The target is a YCII-related domain-containing protein from Nitrososphaerota, possibly a single domain of it, with this sequence: MPYFVVLLETIAGVEPTQNQRRSHLDHLASLKARGILFASGRFKDGSGGLYILEAKNIEEARSLAESDPYVKFGLRRCTVKEWDRVY

The binder is a 122-residue nanobody (VHH), and its starting sequence is: QVQLQESGGGLVQPGGSLRLSCSASGSISNFKVLGWYRQALGKQRELVANIASDGDTLYIDSVKGRFTISRDNAKNMVYLQMNSLKPEDTAVYFCNAYSYSISRPPYDKLYWGQGTQVTVSS

Predicted structure:
Amino acid sequence: MPYFVVLLETIAGVEPTQNQRRSHLDHLASLKARGILFASGRFKDGSGGLYILEAKNIEEARSLAESDPYVKFGLRRCTVKEWDRVY
Amino acid sequence: QVQLQESGGGLVQPGGSLRLSCSASGSISNFKVLGWYRQALGKQRELVANIASDGDTLYIDSVKGRFTISRDNAKNMVYLQMNSLKPEDTAVYFCNAYSYSISRPPYDKLYWGQGTQVTVSS
Repeated sequence: MPYFVVLLETIAGVEPTQNQRRSHLDHLASLKARGILFASGRFKDGSGGLYILEAKNIEEARSLAESDPYVKFGLRRCTVKEWDRVY
Repeated sequence: QVQLQESGGGLVQPGGSLRLSCSASGSISNFKVLGWYRQALGKQRELVANIASDGDTLYIDSVKGRFTISRDNAKNMVYLQMNSLKPEDTAVYFCNAYSYSISRPPYDKLYWGQGTQVTVSS
């Protein structure tokens, strides 16, 4: 199963509320429960975070990323890249 | 390049209503998210409401049931209907537009209006 990085970066002047952060975490918990969330974490410098998905193809990975409340409502800058895991 | 201009702010008594308008100099149909933010004196700018391209809306808890965001793509307008206004709603309100595409090399364009003052005071 291919891997995909979902990179989420902060946007100047745009800060999610506590409820929106909870919705984002619920999205990640749902992906984990489905067995498709390989890893997730925040950057310690506060610039954002990333998560890594197992998906069939880039189109599926993008669809999963766009279902993230942070992405759907423009609360984070989102980049999706296929990732060739070697270790 | 899109320019955003807000109007409709002013002074209103508690319990009153205002309708903010945001005029865009170009088409808004391609923006993924349109929204309203506000900044009270001495505070950070905060989200008030967003509307996504599919029409789904998001509101902060303090305005749910009182404020309604809407968009008119044909007129390139975004609206915020504010009912049951409270003194804590006093702020400068900014219109916001965000365009991005995950499907192309990542780029995004974020636009802000100049702001309109809303003052709720007896």

Residues are numbered sequentially along each chain, not by an antibody scheme. All structures and binding effects described here come from computation, and none from measurement.

The site spans helices, strands and loops of the target. Its Phe73 is surrounded by binder Val33 in CDR1 and by Ala52, Asp56 and Leu58 in CDR2, while binder Asn50 hydrogen-bonds to its backbone. Binder Asp54 and Asp56 pair with target Lys72. CDR3 covers the target's Ile11, Arg62, Glu66, Val71, Gly74, Arg77 and Cys78, and in the framework Tyr37 meets target Val14 and Asp61 meets target Asn19. Each design edits the binder and is compared with the parent sequence, the best found up to that point.

The first design combines Lys32→Arg in CDR1 with Tyr98→Lys in CDR3 and is far inferior by the score. In the parent sequence, Lys32 forms a salt bridge with target Glu66, and Tyr98 rests on target Ile11 and Gly74. The variant has no reliable pose, so its contacts are unknown. Arginine preserves the charge at 32, which makes the exchange of a ring for a charged chain on a nonpolar patch the likelier cause.

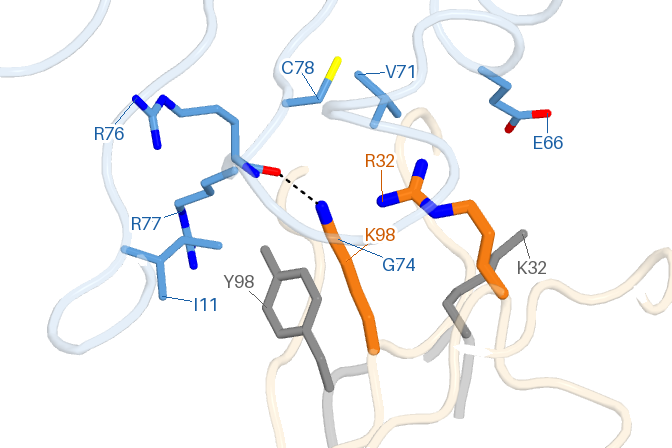
Tyr98→Lys and Lys32→Arg near target Ile11, Glu66 and Gly74, with old side chains in gray, new ones in orange and target residues in blue. These views use one predicted model apiece and draw its polar contacts as dashes; the description keeps to bonds found in a majority of the models.

Thr57→Asp, Tyr100→Trp, Ile102→Leu and Ser103→Arg are together predicted to be beneficial, and all four enter the parent sequence. Trp100 gives up the tyrosine's hydrogen bond to the backbone of target Val71, but its larger ring covers both Val71 and Glu66. Leu102 keeps the isoleucine's packing on target Arg62, Glu66 and Cys78 and its backbone hydrogen bond to Arg62. Arg103 reaches target Glu59 in a salt bridge, although it lies near the like-charged Arg62. Position 57 only grazes target Phe73, before and after. The gain cannot be assigned to any one edit.

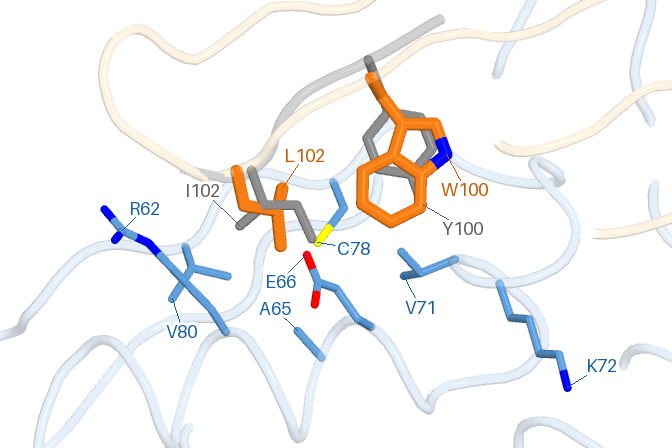
Ile102→Leu and Tyr100→Trp with target Arg62, Glu66, Val71 and Cys78.

With Ala52→Leu, Asp57→Thr, Leu58→Met and Trp100→Tyr, the design is markedly inferior by the score and cannot be placed confidently on the target. The edits at 57 and 100 restore starting residues that are compatible with a pose, so suspicion falls on the other two. Ala52 lies against target Lys72 and Phe73, where leucine may not fit, and methionine is a more flexible partner than Leu58 for target Gln20 and Phe73.

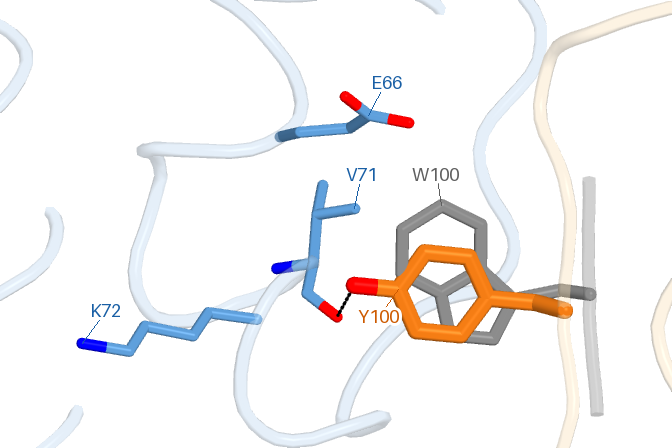
Trp100→Tyr beside target Glu66, Val71 and Lys72.

The next design carries Asp57→Ala, Leu58→Phe, Tyr98→Thr and Arg103→His, a set predicted to be strongly deleterious. No dependable complex emerges. Threonine is probably too short to cover target Ile11 and Gly74 as Tyr98 does, phenylalanine may crowd target Phe73, and histidine is unlikely to maintain the salt bridge with target Glu59.

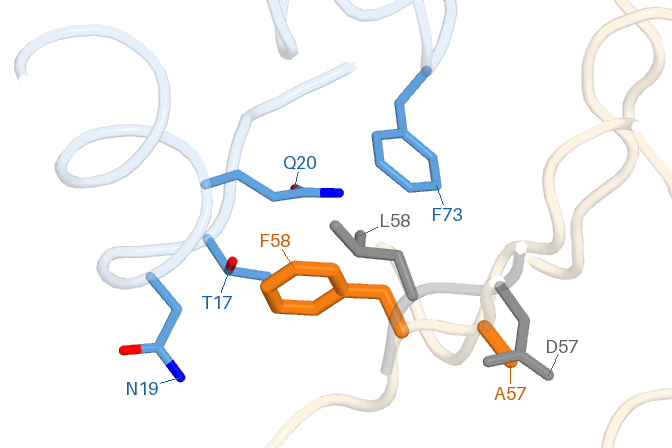
Leu58→Phe and Asp57→Ala near target Thr17, Gln20 and Phe73.

Asp54→Glu, Asp57→Ser, Tyr98→Asn and Leu102→Gln likewise give a far inferior design by the score, with an uncertain pose. Glutamate retains the charge that pairs with target Lys72, but the two CDR3 edits put polar amides in place of packing side chains. Losing the cover over target Ile11 and Cys78 at once is a plausible explanation.

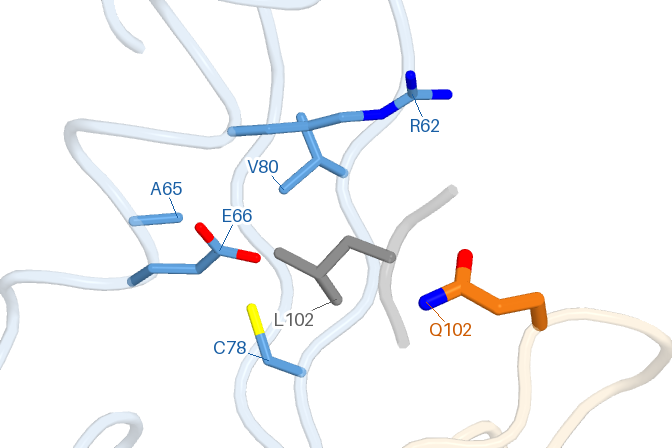
Leu102→Gln, laid onto the parent sequence's pose, with target Arg62, Glu66 and Cys78.

Pairing Leu102→Arg with Leu110→Phe in CDR3 is predicted to be highly deleterious, and the binding mode is unresolved. Leu110 only brushes target Ile11 and Val14, whereas Leu102 lies among target Arg62, Glu66 and Cys78. An arginine there might pair with the glutamate, but it would also add positive charge beside target Arg62 and binder Arg103, in a place that seems to suit a hydrocarbon.

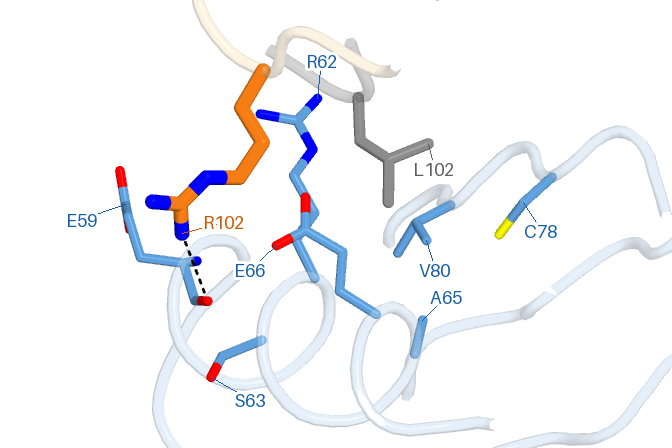
Leu102→Arg among target Glu59, Arg62, Glu66 and Cys78.

A design with Asn50→Glu and Asp108→Leu is also much inferior by the score. Its pose is unreliable, but each edit removes a defined polar interaction. Asn50 hydrogen-bonds to the backbone of target Phe73, and a carboxylate cannot act as a donor in the way an amide can. Leucine has no charge to replace the salt bridge between Asp108 and target Arg77.

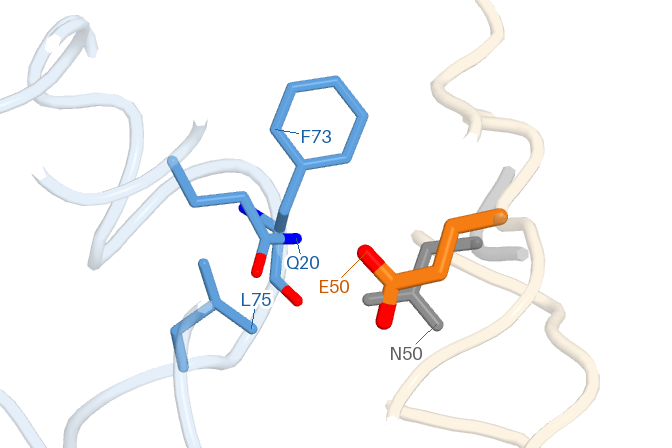
Asn50→Glu near target Gln20, Phe73 and Leu75.

Asp54→Gly and Asp108→Asn are jointly predicted to be deleterious. Gly54 loses the salt bridge with target Lys72 and makes no lasting contact. Asn108 still lies against target Arg77, but without the ionic pairing. Since asparagine nearly matches aspartate in shape, the loss appears electrostatic, although its division between the two positions is unknown.

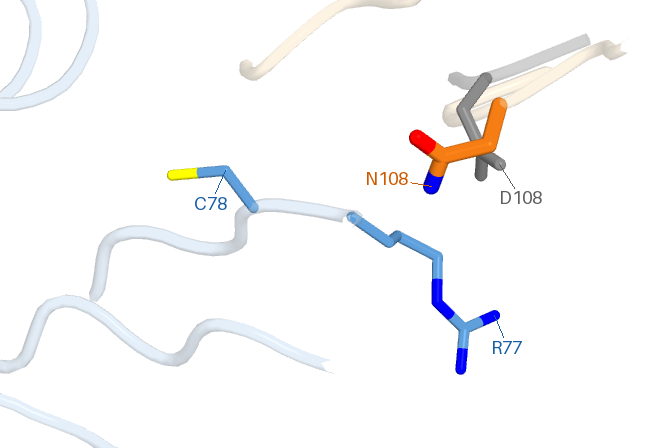
Asp108→Asn beside target Arg77 and Cys78.

Ala52→Thr in CDR2 and Tyr107→Asp in CDR3 yield a design that is superior by the score, and both are carried forward. Threonine packs on target Lys72 and Phe73 as alanine does, perhaps filling the space more fully, while position 107 has no persistent contact with either side chain. Elsewhere, binder Lys32 regains its salt bridge with target Glu66, and Trp100 extends onto target Gly74. Binder Asp54 loses its bridge to target Lys72, which suggests that this pair is dispensable and that position 108 mattered more in the preceding design.

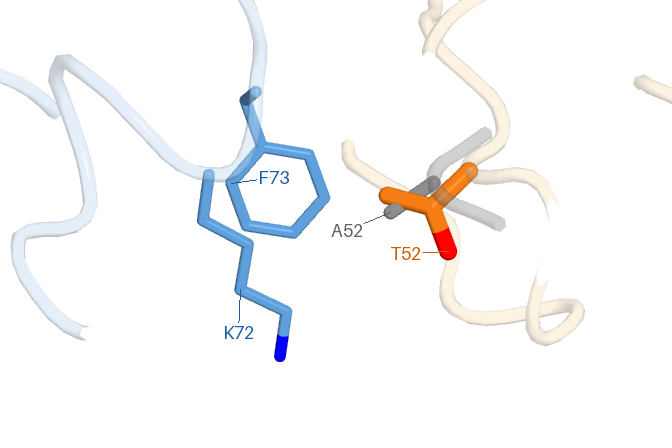
Ala52→Thr next to target Lys72 and Phe73.

The predicted effect of Leu58→Asp with Arg103→Lys is deleterious. Asp58 still touches target Phe73 but leaves Gln20, and a carboxylate is a poor neighbour for an aromatic face. In the current parent sequence, Arg103 packs along target Arg62 and no longer pairs with target Glu59; lysine scarcely makes that packing contact. Binder Asp56 also slips off Phe73. New contacts from binder Asn50 to Phe73 and from binder Ile60 to target Thr17 evidently do not compensate.

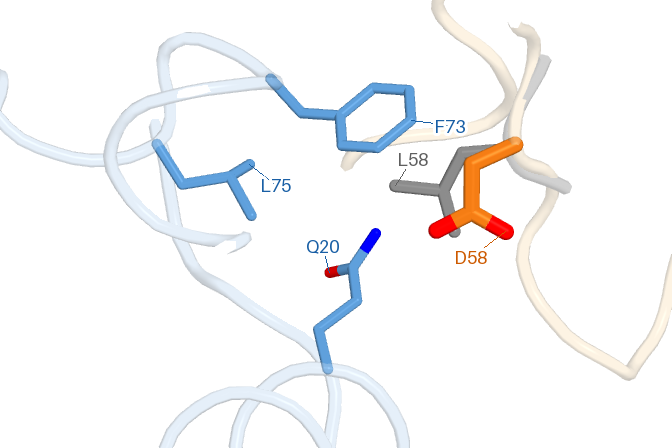
Leu58→Asp with target Gln20, Phe73 and Leu75.

Thr52→Gln, Asp57→Asn, Leu102→Ile and Arg103→Asn together are far inferior by the score, and no credible pose results. Isoleucine at 102 makes the same contacts as leucine in the earlier comparison, and position 57 is peripheral. The likelier causes are a long glutamine pressed against target Lys72 and Phe73, and the shortening of the side chain that lies along target Arg62.

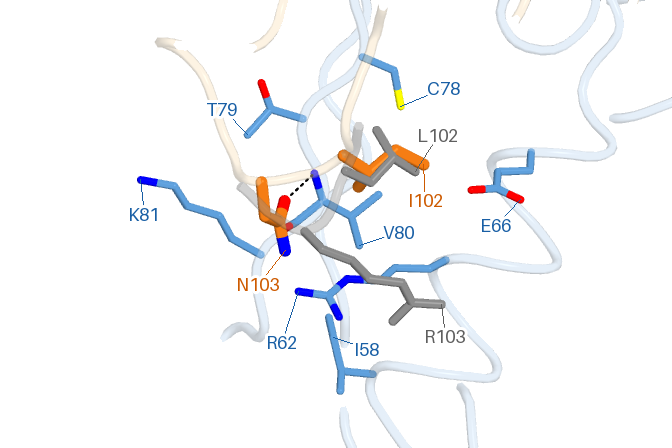
Leu102→Ile and Arg103→Asn near target Arg62, Glu66 and Cys78.

Two CDR3 edits, Ser101→Asp and Pro106→Gly, are predicted to be beneficial and join the parent sequence. Neither position holds a stable contact with the target before or after, and binder Leu102 even loses its backbone hydrogen bond to target Arg62. The contacts therefore do not explain the gain. Glycine may let the loop relax in ways that proline forbids, but this is conjecture.

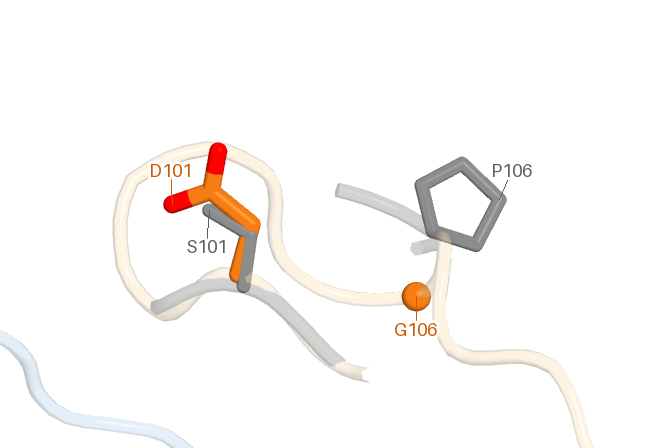
Pro106→Gly and Ser101→Asp, with no target residue close enough to be drawn.

Asp57→Thr and Trp100→Tyr, both reversions, are predicted to be roughly neutral, and the parent sequence is retained. Both aromatic residues hydrogen-bond to target Glu66 and pack on Glu66 and Val71. Tyrosine gives up the contact with target Gly74 but bonds to the Val71 backbone, while binder Trp112 loses touch with target Val14. Position 57 remains marginal. Either ring thus appears to serve at 100, which strengthens the case against Leu52 or Met58 in the earlier design containing these same reversions.

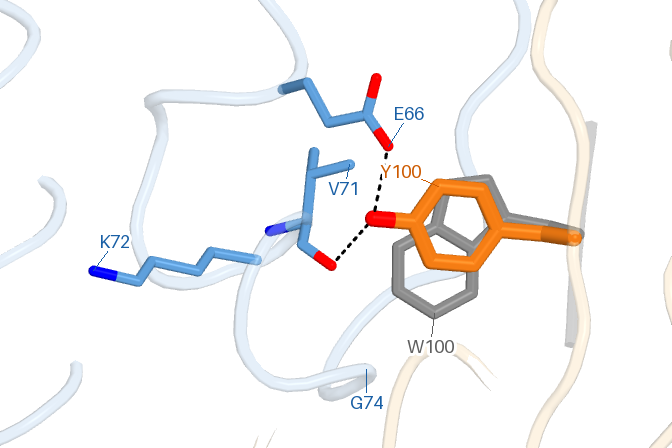
Trp100→Tyr with target Glu66, Val71 and Gly74.

By the score, Leu58→Ile, Trp100→His, Arg103→Asn and Asp108→Gln make a greatly inferior design. Ile58 preserves the contacts with target Gln20 and Phe73, but the smaller His100 retains only target Val71, losing Glu66 and Gly74. Asn103 exchanges packing on target Arg62 for a hydrogen bond. Gln108 forms hydrogen bonds involving the backbone at target Arg77 and Cys78, but has no salt bridge. The new bonds appear to be poor substitutes for buried surface and charge pairing.

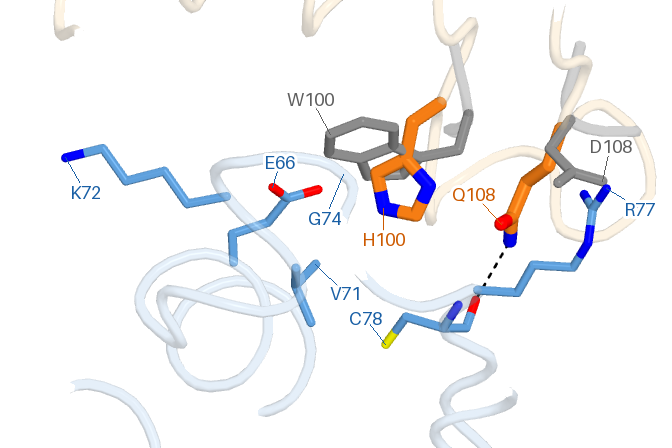
Trp100→His and Asp108→Gln near target Glu66, Val71, Arg77 and Cys78.

Leu58→Trp combined with Arg103→Asn is predicted to be strongly deleterious. Trp58 reaches target Thr17 as well as Gln20 and Phe73, and Asn103 both packs on target Arg62 and hydrogen-bonds to it. The only contact lost is that of binder Asp56 with Phe73, so the contacts hardly account for so large a decline. The indole may disturb the fit of CDR2, but every design containing Asn103 has also fared badly, and the two effects cannot be separated.

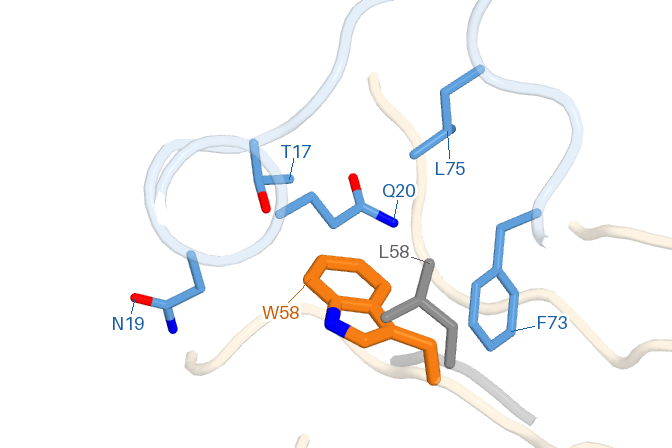
Leu58→Trp among target Thr17, Gln20 and Phe73.

The CDR2 edits Asp56→Leu and Tyr59→Glu are inferior by the score. Leu56 stays on target Phe73 but loses both the packing and the salt bridge with target Lys72, and binder Thr52 also parts from that lysine. Glu59 in the binder gives up the tyrosine's slight contact with target Gln20. The release of Lys72 is the more probable cause, implying that the charge of Asp56 is worth more than added hydrophobicity.

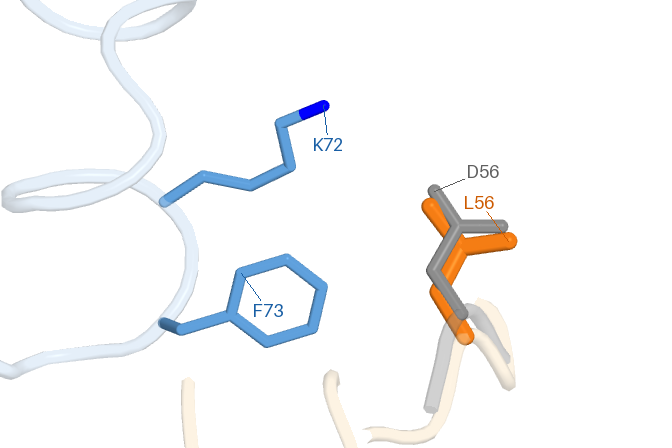
Asp56→Leu beside target Lys72 and Phe73.

For Leu58→Gln, Tyr59→Pro, Leu102→Gln and Asp108→Ile, the prediction is severely deleterious, with no trustworthy pose. These edits place polar groups where leucines pack on target Phe73 and Cys78, and a hydrocarbon where aspartate pairs with target Arg77. Proline may additionally distort the strand leaving CDR2. Any of these could contribute.

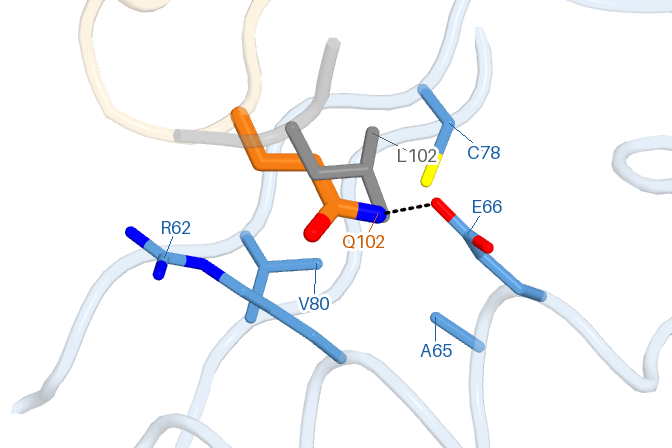
Leu102→Gln with target Arg62, Glu66 and Cys78.

Thr52→Tyr and Asp108→Tyr produce a design far inferior by the score. Tyr52 touches target Phe73 but no longer Lys72. Around it, binder Asn50 loses its hydrogen bond to the Phe73 backbone and binder Asp56 stops packing on both target residues, as if the ring were prising CDR2 away. Tyr108 lies on target Arg77 and bonds to the backbone of target Cys78, but forfeits the salt bridge. A new contact between binder Trp100 and Lys72 does not offset these losses.

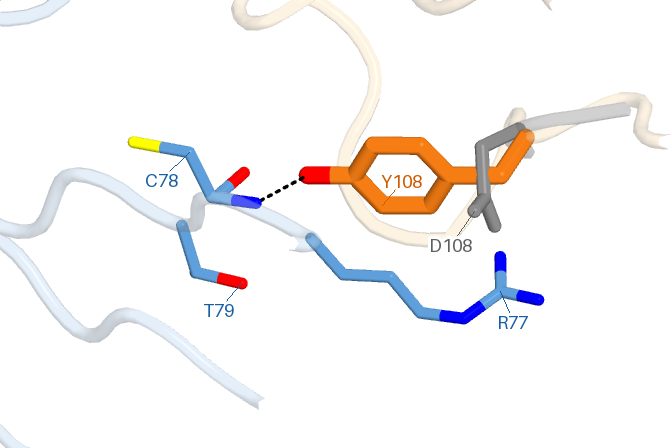
Asp108→Tyr near target Arg77, Cys78 and Thr79.

Val33→Phe, Asn50→Trp, Thr52→Leu and Asp57→Met are predicted to be strongly deleterious, and the complex cannot be modelled with confidence. The first three edits enlarge residues that directly contact target Phe73, and the second also removes the amide that bonds to its backbone. Together they probably fill the space that the target's ring needs to occupy.

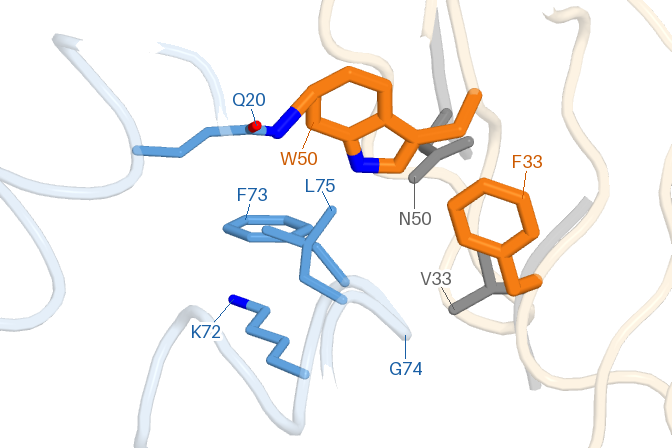
Val33→Phe and Asn50→Trp around target Lys72, Phe73 and Gly74.

The best design overall carries Ala52→Thr, Thr57→Asp, Tyr100→Trp, Ser101→Asp, Ile102→Leu, Ser103→Arg, Pro106→Gly and Tyr107→Asp. It is far superior to the starting design by the score, its interface is predicted with confidence, and its sequence is: QVQLQESGGGLVQPGGSLRLSCSASGSISNFKVLGWYRQALGKQRELVANITSDGDDLYIDSVKGRFTISRDNAKNMVYLQMNSLKPEDTAVYFCNAYSWDLRRPGDDKLYWGQGTQVTVSS

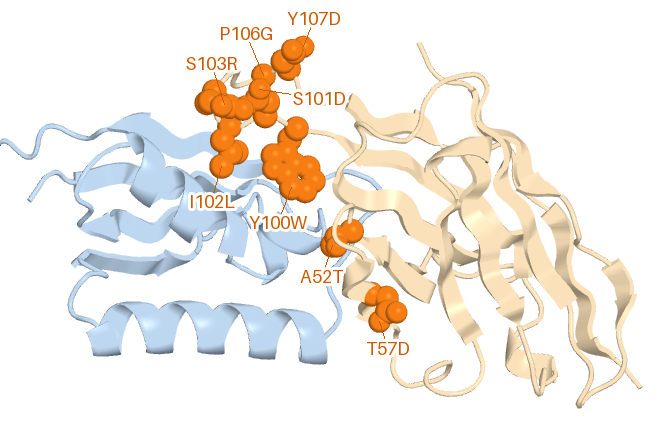
The whole final complex, with the target in pale blue, the binder in pale orange and side chains that differ from the start as orange spheres.

Because every design combines several edits, the preferences at individual positions remain inferences. Around target Phe73, the predictions favor a compact cradle: Val33, a small alanine or threonine at 52, leucine at 58, and Asn50 to bond with the backbone. Along CDR3 they favor Tyr98 over target Ile11 and Gly74, tryptophan or tyrosine at 100 over target Glu66 and Val71, leucine or isoleucine at 102 against target Cys78, and arginine at 103 along target Arg62. The best design also holds three salt bridges, from binder Lys32, Asp56 and Asp108 to target Glu66, Lys72 and Arg77, respectively. Binder position 57 seems tolerant, and the noncontacting positions 101, 106 and 107 may offer room for tuning the loop. The predictions disfavor added bulk around target Phe73, polar or charged replacements at binder positions 58, 98 and 102, and removal of the negative charge at 56 or 108.